The target was a DUF2237 domain-containing protein.

Target sequence: MSDNQKNVLGEDLEECSNDPLTGWHRDGCCSTDENDHGVHTVCAKVTTEFLEWCKEAGNDLITPHPEFGFPGLKAGDGWCVCASWYARAADAGKPCPVYLKRTHEKTLKLVSMEVLKKNAIDLS

Starting minibinder sequence: VDIEKIMEYVEKRMISMNNDEKIKYLEKLMAIVEILVERGVLTEEERRELFKEFSRLAVRMIFQ

Folding the sequences together gives this model.
């Protein structure tokens, strides 16, 4: 996990998922850096509807590619989704749950806190 | 072999490709690496590092 990175609540960024392994740095965290032009910062708990929308829109996260170590995602998996793809899905009425504590603060440049809170599953 | 230079070149080539083209391109590169290892041009260590880097690149550029 990268030091000093913060989630959208201003707290230390929590780990997203190690199974499936996710993250720009391939460490399970939705951490980012200046080279992450895709802004892979939204820790989503993907659903069937979200995955199907993504595939139809051109982002196939379902099909396995074991040659690249990509297992294909299924409902319930955590994944560091590209923030613009999450925004597009939400705008199309097809968002999925998100973990606010596991979502990097840079996400707020592309997805409003209102959209994130509507879909948050770790608010208490 | 200079893996960092190879990966910089591969990444630049992939920028202009759609996802199907990227997948096929990386699969071809992996097949070529296998042949070069079989012929003694590359080591097993180099194959392992290249495949690891191809996998990282695939996740970064294809599975968004």
């Amino acid at each position: 996990m990268s030091d000093n990175q913060k989630n959208v609540l201003g707290e230390d960024l929590e780990e997203c998922s190690n199974d499936p392994l996710t993250g720009w740095h391939r460490d399970g965290c939705c951490s980012t850096d200046e080279n992450d032009h895709g802004v892979h910062t939204v820790c989503a708990k993907v659903t069937t509807e979200f995955l199907e929308w993504c595939k139809e829109a051109g982002n196939d996260l379902i099909t396995p590619h074991p040659e690249f170590g990509f297992p294909g995602l299924k409902a319930g998996d955590g994944w560091c989704v590209c923030a613009s793809w999450y925004a597009r899905a939400a705008d199309a009425g097809k968002p999925c749950p998100v973990y606010l504590k596991r979502t990097h603060e840079k996400t707020l440049k592309l997805v409003s806190m209102e959209v994130l809170k509507k879909n948050a599953i770790d608010l208490s | 072999v200079d893996i960092e230079k190879i990966m910089e070149y591969v990444e630049k080539r992939m920028i202009s490709m759609n996802n199907d083209e990227k997948i096929k391109y990386l699969e071809k590169l992996m097949a070529i690496v296998e042949i070069l290892v079989e012929r003694g041009v590359l080591t097993e260590e180099e194959r392992r590092e290249l495949f690891k880097e191809f996998s990282r690149l695939a996740v970064r550029m294809i599975f968004q």

All structures and binding outcomes described here were predicted by computation, and none was measured in an experiment.

## Design 1: V59M

V59M made the binder less likely to bind, by the model, and the starting sequence remained the incumbent, or best design so far. In binder helix 3, valine had rested against target R26 and W79. Methionine kept only R26, and binder R56 lost its own contact with that arginine, suggesting that the longer side chain fitted poorly in this setting.

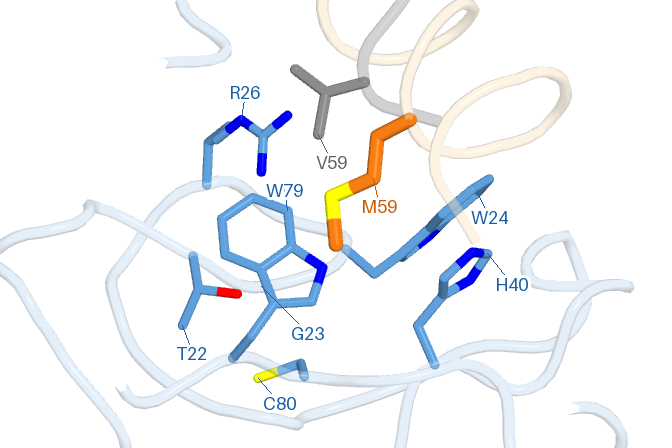
V59M is shown with the old side chain in gray, the new one in orange and target residues, including W24, R26 and W79, in blue. Dashes in these pictures mark polar contacts in a single prediction; the text goes by what most predictions agree on, which may be fewer bonds.

## Design 2: S55A

With S55A, the predicted likelihood of binding was about the same, and the incumbent stayed. This helix 3 serine had touched target F68 and hydrogen-bonded to its backbone. Alanine kept the packing without the hydroxyl, so the bond appeared dispensable.

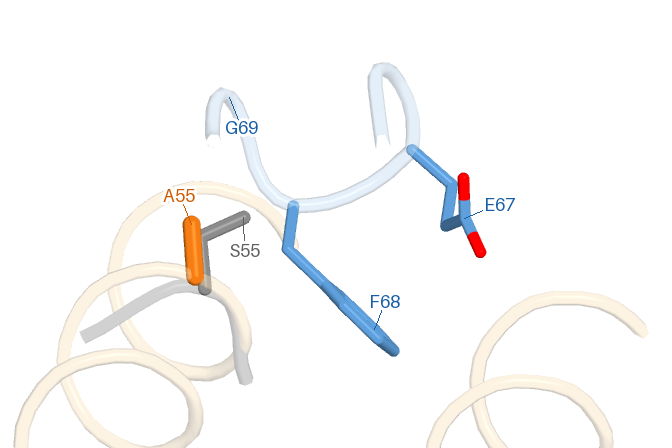
S55A is shown beside target E67, F68 and G69.

## Design 3: L26I+R60E+F63M

The model judged L26I+R60E+F63M far less likely to bind. In the incumbent, binder L26 lay against target F68, R60 engaged target W24, and F63 nestled among target H65, F68 and F70. The variant could not be placed reliably. Reversing a charge or removing an aromatic ring might have been responsible, but the effects were inseparable.

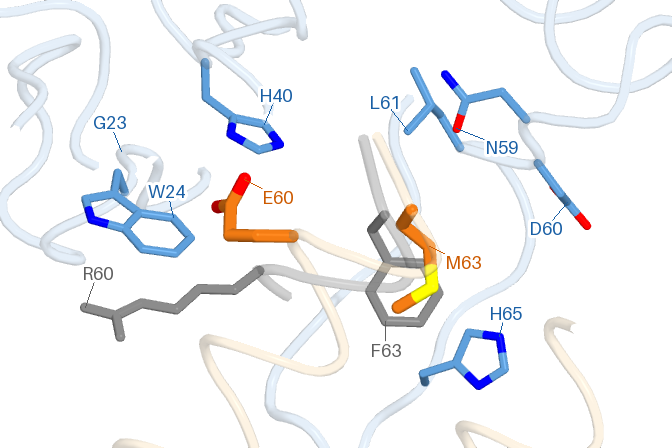
F63M and R60E are shown with target residues including W24, H40 and H65.

## Design 4: M30N+R56E+V59K+Q64F

M30N+R56E+V59K+Q64F sharply lowered the modelled chance of binding. Binder M30 had touched target E67 and F68, while R56 and V59 had met target R26. The binder's terminal Q64 had hydrogen-bonded to target H40, which a phenylalanine side chain cannot do in the same way. Lysine near the target arginine may also have been repelled, although no dependable complex emerged to show it.

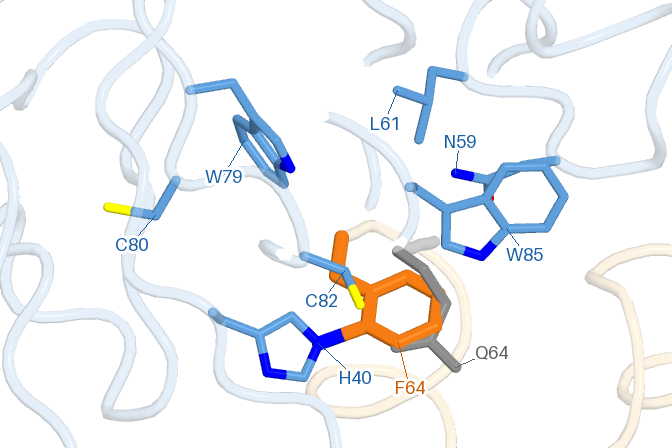
Q64F is shown with target residues including H40, C82 and W85.

## Design 5: F63R

F63R alone left the binder far less likely to bind in the prediction. Phenylalanine, in the binder's terminal loop, had packed among the rings of target H65, F68 and F70. With arginine the binding mode became uncertain, plausibly because a charged group is costly to bury in a largely nonpolar site.

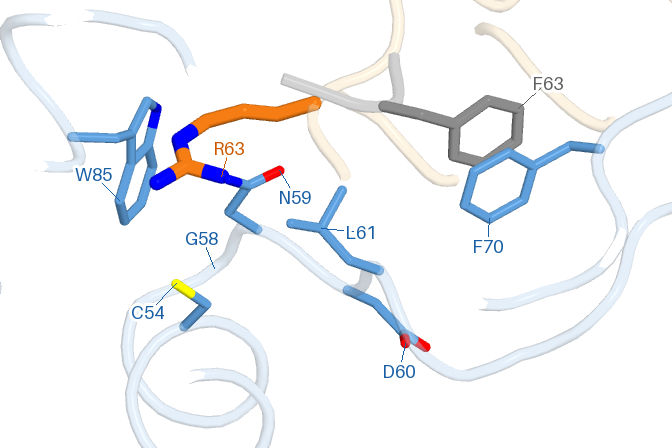
F63R is overlaid on the incumbent's pose, with target residues including D60, L61 and F70.

## Design 6: L26R+A58R+R60L

Binding was computed to be much less likely for L26R+A58R+R60L. Binder L26 in helix 2 and A58 in helix 3 had both touched target F68, and R60 had bonded to the backbone of target W24. The new contacts were unresolved, but bulky, charged arginines probably suited the phenyl ring poorly, and leucine offered no side-chain hydrogen bond.

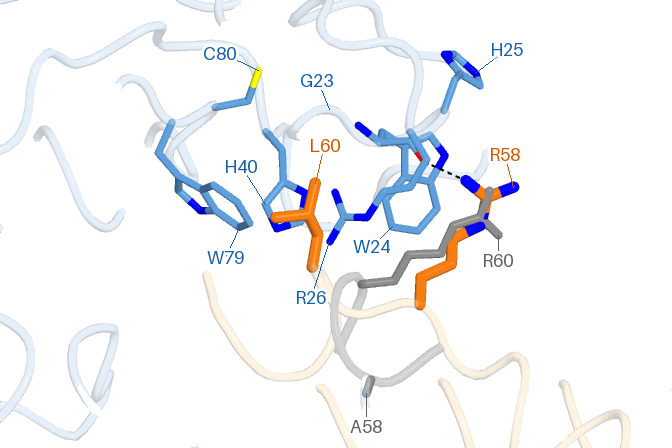
R60L and A58R are shown with target residues including W24, R26 and W79.

## Design 7: S55F+R56N+R60L

S55F+R56N+R60L was also far less likely to bind, according to the model. These helix 3 positions had contacted target F68, R26 and W24, respectively, and the variant had no trustworthy placement. Crowding at binder position 55 and loss of the R60 hydrogen bond were both possible causes.

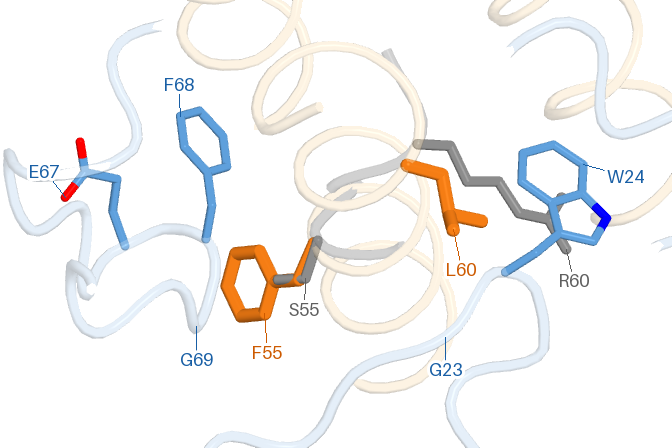
S55F and R60L are shown with target residues including W24, F68 and G69.

## Design 8: I23V+E27Q+S55A

I23V+E27Q+S55A was more likely to bind, by the model, and became the incumbent. In binder helix 2, E27 had held a negative charge close to target E67, whereas neutral glutamine hydrogen-bonded to it. The smaller V23 kept target H65 but gave up F68, against which binder A55 still packed. The backbone of binder R60 also gained a bond to target H40.

Turning repulsion into a hydrogen bond was the most plausible explanation, especially as S55A alone had changed little, but E27Q was never tested separately.

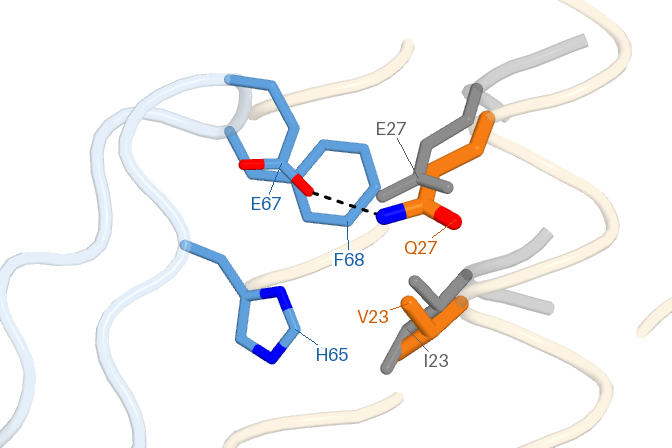
E27Q and I23V are shown beside target H65, E67 and F68.

## Design 9: I62N+F63Q+Q64I

Against the new incumbent, I62N+F63Q+Q64I had a much lower predicted chance of binding. Binder I62 had only grazed target N59, but F63 had occupied the aromatic cluster, and Q64 had bonded to target H40 and, through its backbone, to target N59 and C82. The complex became uncertain, perhaps because the nonpolar and polar roles of the last two residues had been exchanged.

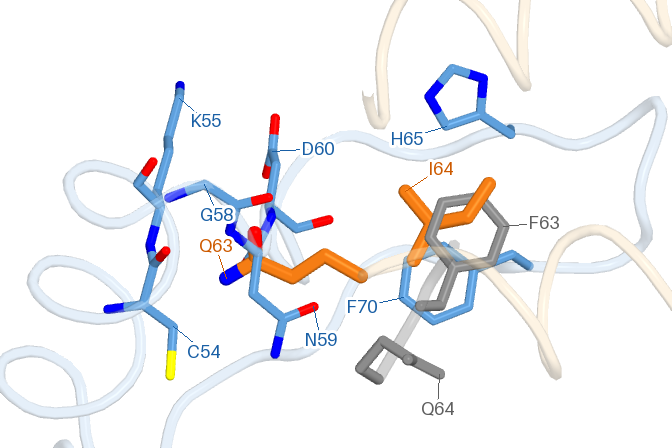
Q64I and F63Q are overlaid on the incumbent's pose, with target residues including N59, H65 and F70.

## Design 10: N19H+A58H+R60M+Q64L

The model rated N19H+A58H+R60M+Q64L far less likely to bind. Binder N19, in helix 2, had hydrogen-bonded to the backbone of target G58. Besides replacing it, the design enlarged binder A58 beside target F68 and removed the polar groups that R60 and Q64 had offered target W24 and H40. With no reliable arrangement predicted, any of these could have mattered.

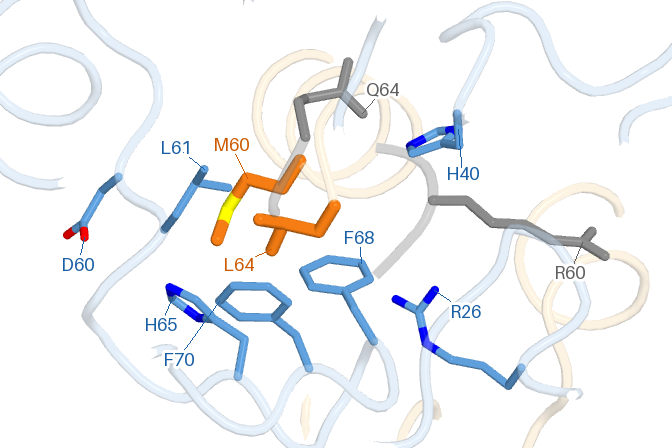
Q64L and R60M are shown with target residues including R26, H40 and F70.

## Design 11: N19Y+V23Q+V59E+Q64Y

For N19Y+V23Q+V59E+Q64Y, the computed likelihood of binding fell steeply. Bulky tyrosines replaced the binder's hydrogen-bonding amides, while the valines facing target H65 and W79 became polar or charged. Both bonding and nonpolar packing may have suffered, though the variant's position was too uncertain to tell.

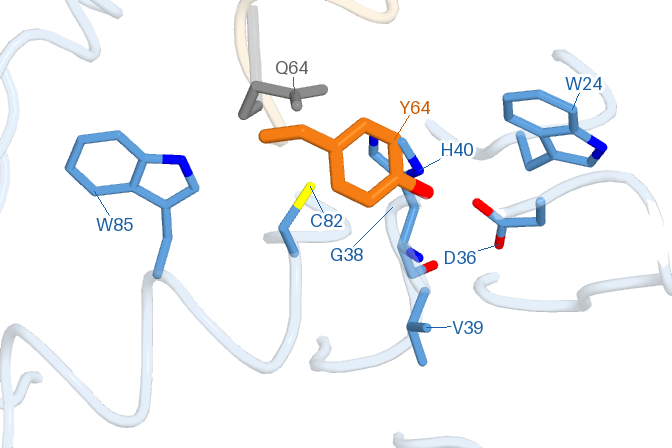
Q64Y is overlaid on the incumbent's pose, with target residues including H40, C82 and W85.

## Design 12: V59M

V59M, now added to I23V+E27Q+S55A, made predicted binding more likely and was carried forward. Valine had contacted target R26 and W79, whereas methionine reached target F70 while keeping W79. Its flexible, sulfur-containing chain was well suited to aromatic neighbors. In design 1 the same substitution had lost W79 and fared worse, so its value apparently depended on the surrounding binder sequence.

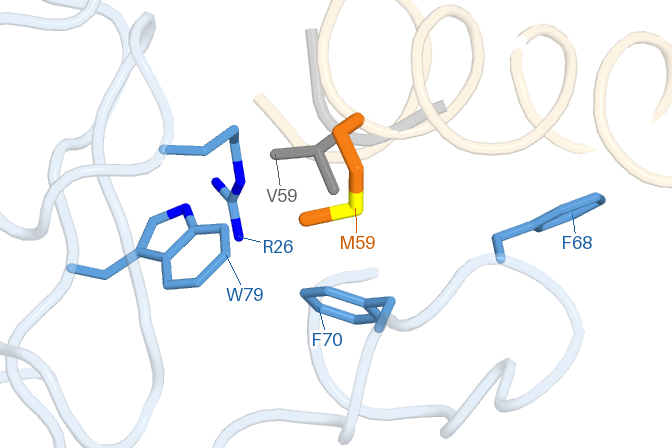
V59M is shown with target R26, F68, F70 and W79.

## Design 13: R60H

R60H raised the modelled likelihood of binding and joined the incumbent. By this stage, binder R60 merely packed against target W24. Histidine kept that contact and restored hydrogen bonds to the W24 backbone and, through its own backbone, to target H40. Binder M59 meanwhile traded target W79 for G69. The compact ring may have seated this end of helix 3 better.

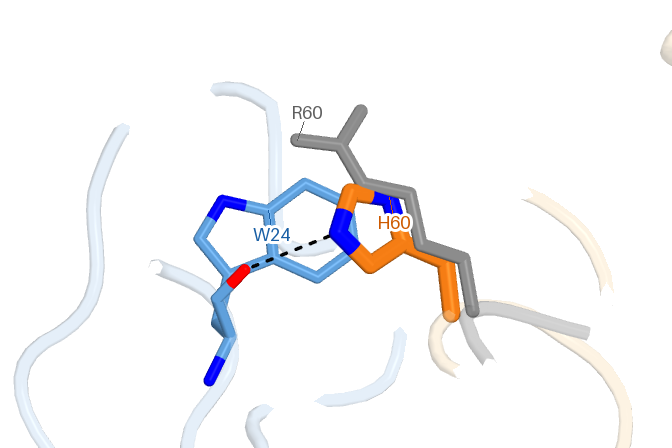
R60H is shown beside target W24.

## Design 14: N19K+A55L+F63Y

N19K+A55L+F63Y came out far less likely to bind in the model. It altered the binder's link to target G58, enlarged the small residue against target F68, and added a hydroxyl to the ring in the aromatic cluster. No convincing complex was found, and this design alone could not distinguish the causes.

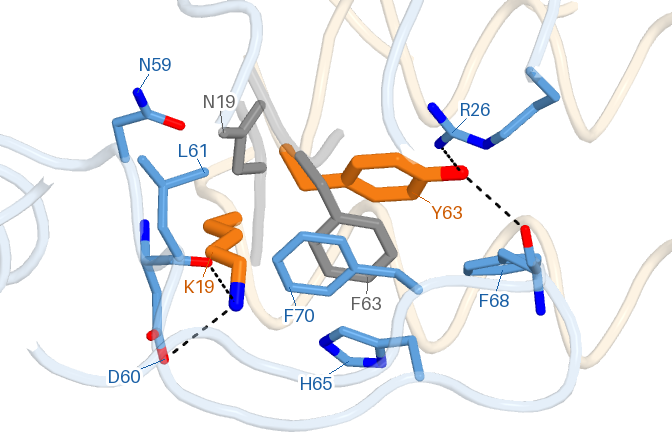
F63Y and N19K are shown with target residues including H65, F68 and F70.

## Design 15: F63Y

By itself, F63Y made binding much less likely, as computed. Tyrosine still touched target H65, F68 and F70, but other contacts shifted. Binder V23 lost target H65, binder H60 lost its backbone bond to target H40, and binder M59 moved from target G69 to W79. The hydroxyl may have been hard to accommodate, although these shifts did not fully explain so large a decline.

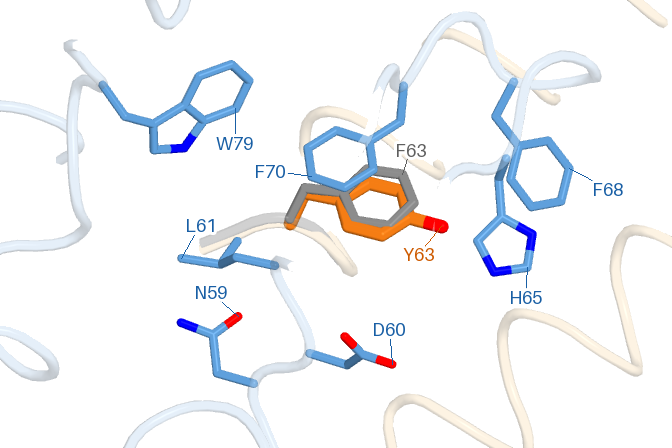
F63Y is shown with target residues including L61, H65, F68 and F70.

## Design 16: N19Q+M59R+H60V+Q64W

The predicted chance of binding dropped greatly with N19Q+M59R+H60V+Q64W. In the incumbent, M59 lay against target R26, G69 and F70, so arginine there risked charge repulsion. Valine could not reproduce the side-chain bond of binder H60, and tryptophan was much bulkier than Q64. These explanations remained conjectural because the model could not settle on a complex.

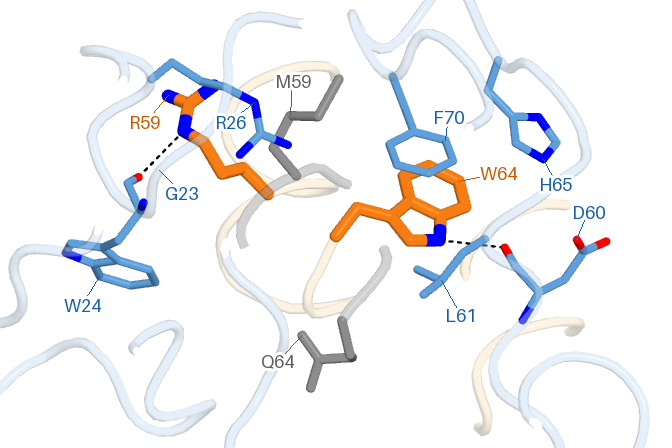
Q64W and M59R are shown with target residues including W24, R26 and F70.

## Design 17: L50F

L50F was about as likely to bind as the incumbent, by the model, and was not kept. Neither side chain at this helix 3 position made lasting contact with the target, consistent with the lack of effect.

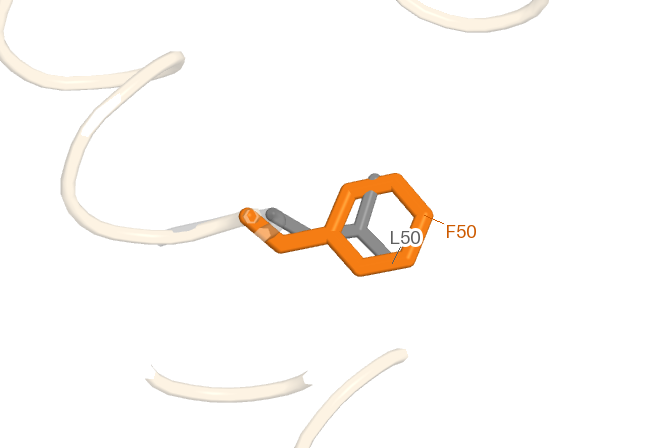
L50F is shown with no target residue near enough to be drawn.

## Design 18: E4L+M7A+M30R+R56M

The model found E4L+M7A+M30R+R56M more likely to bind, and all four substitutions were retained. Binder R30 preserved methionine's packing against target E67 and F68 and added a hydrogen bond to the E67 backbone; its positive charge may also have suited that acidic residue. Binder R56 had no persistent contact by then, whereas M56 packed against target R26, perhaps helped by the removal of a like charge. Positions 4 and 7 in binder helix 1 made no stable target contact before or after. No single substitution could be credited.

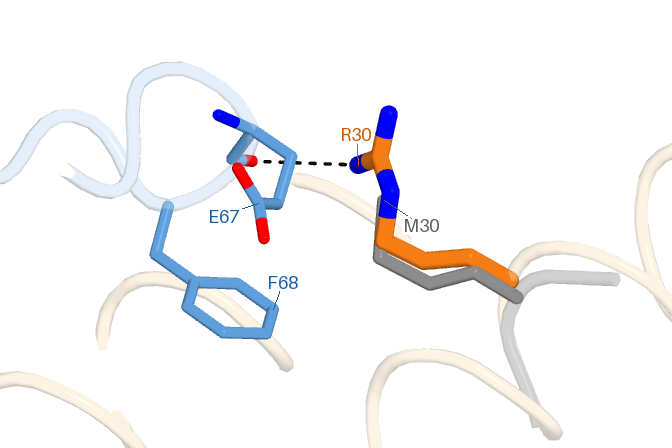
M30R is shown beside target E67 and F68.

## The resulting binder and the target's preferences

Design 18 was the best overall and, by the model, far more likely to bind than the starting sequence. It carried E4L+M7A+I23V+E27Q+M30R+S55A+R56M+V59M+R60H, and its interface was predicted with confidence.

Final sequence: VDILKIAEYVEKRMISMNNDEKVKYLQKLRAIVEILVERGVLTEEERRELFKEFAMLAMHMIFQ

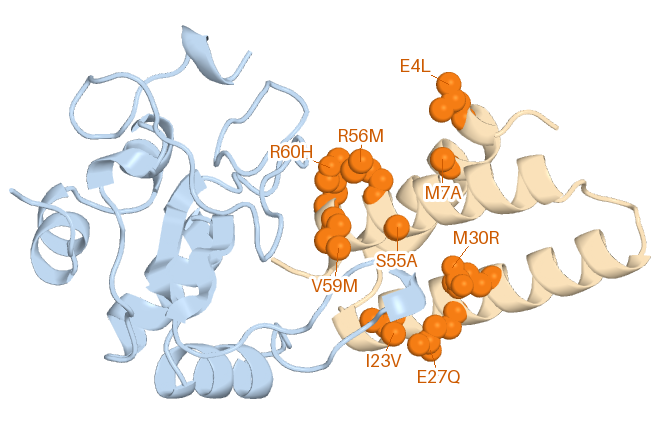
The final complex is shown with the target in pale blue, the binder in pale orange and side chains that differ from the start as orange spheres.

The predictions favored nonpolar packing around target H65, F68 and F70. Phenylalanine at binder position 63 was the clearest preference, supported by aliphatic V23 and L26 and small alanines at 55 and 58. Methionines at binder positions 56 and 59 lay against target R26, with the latter also reaching target G69 and F70, though it helped only after other substitutions were in place.

Around this core, the favored binder supplied hydrogen bonds: Q27 and R30 to target E67, N19 to target G58, H60 to target W24, and Q64 to target H40, N59 and C82. Of these binder positions, only 60 was tested alone.

The predictions argued most directly against arginine or tyrosine at binder position 63. More tentatively, since the evidence came from combined substitutions, they disfavored a negative charge at 27, bulky residues at 55 and 58, charges at 59, aliphatic or acidic residues at 60, and aliphatic or aromatic replacements for Q64.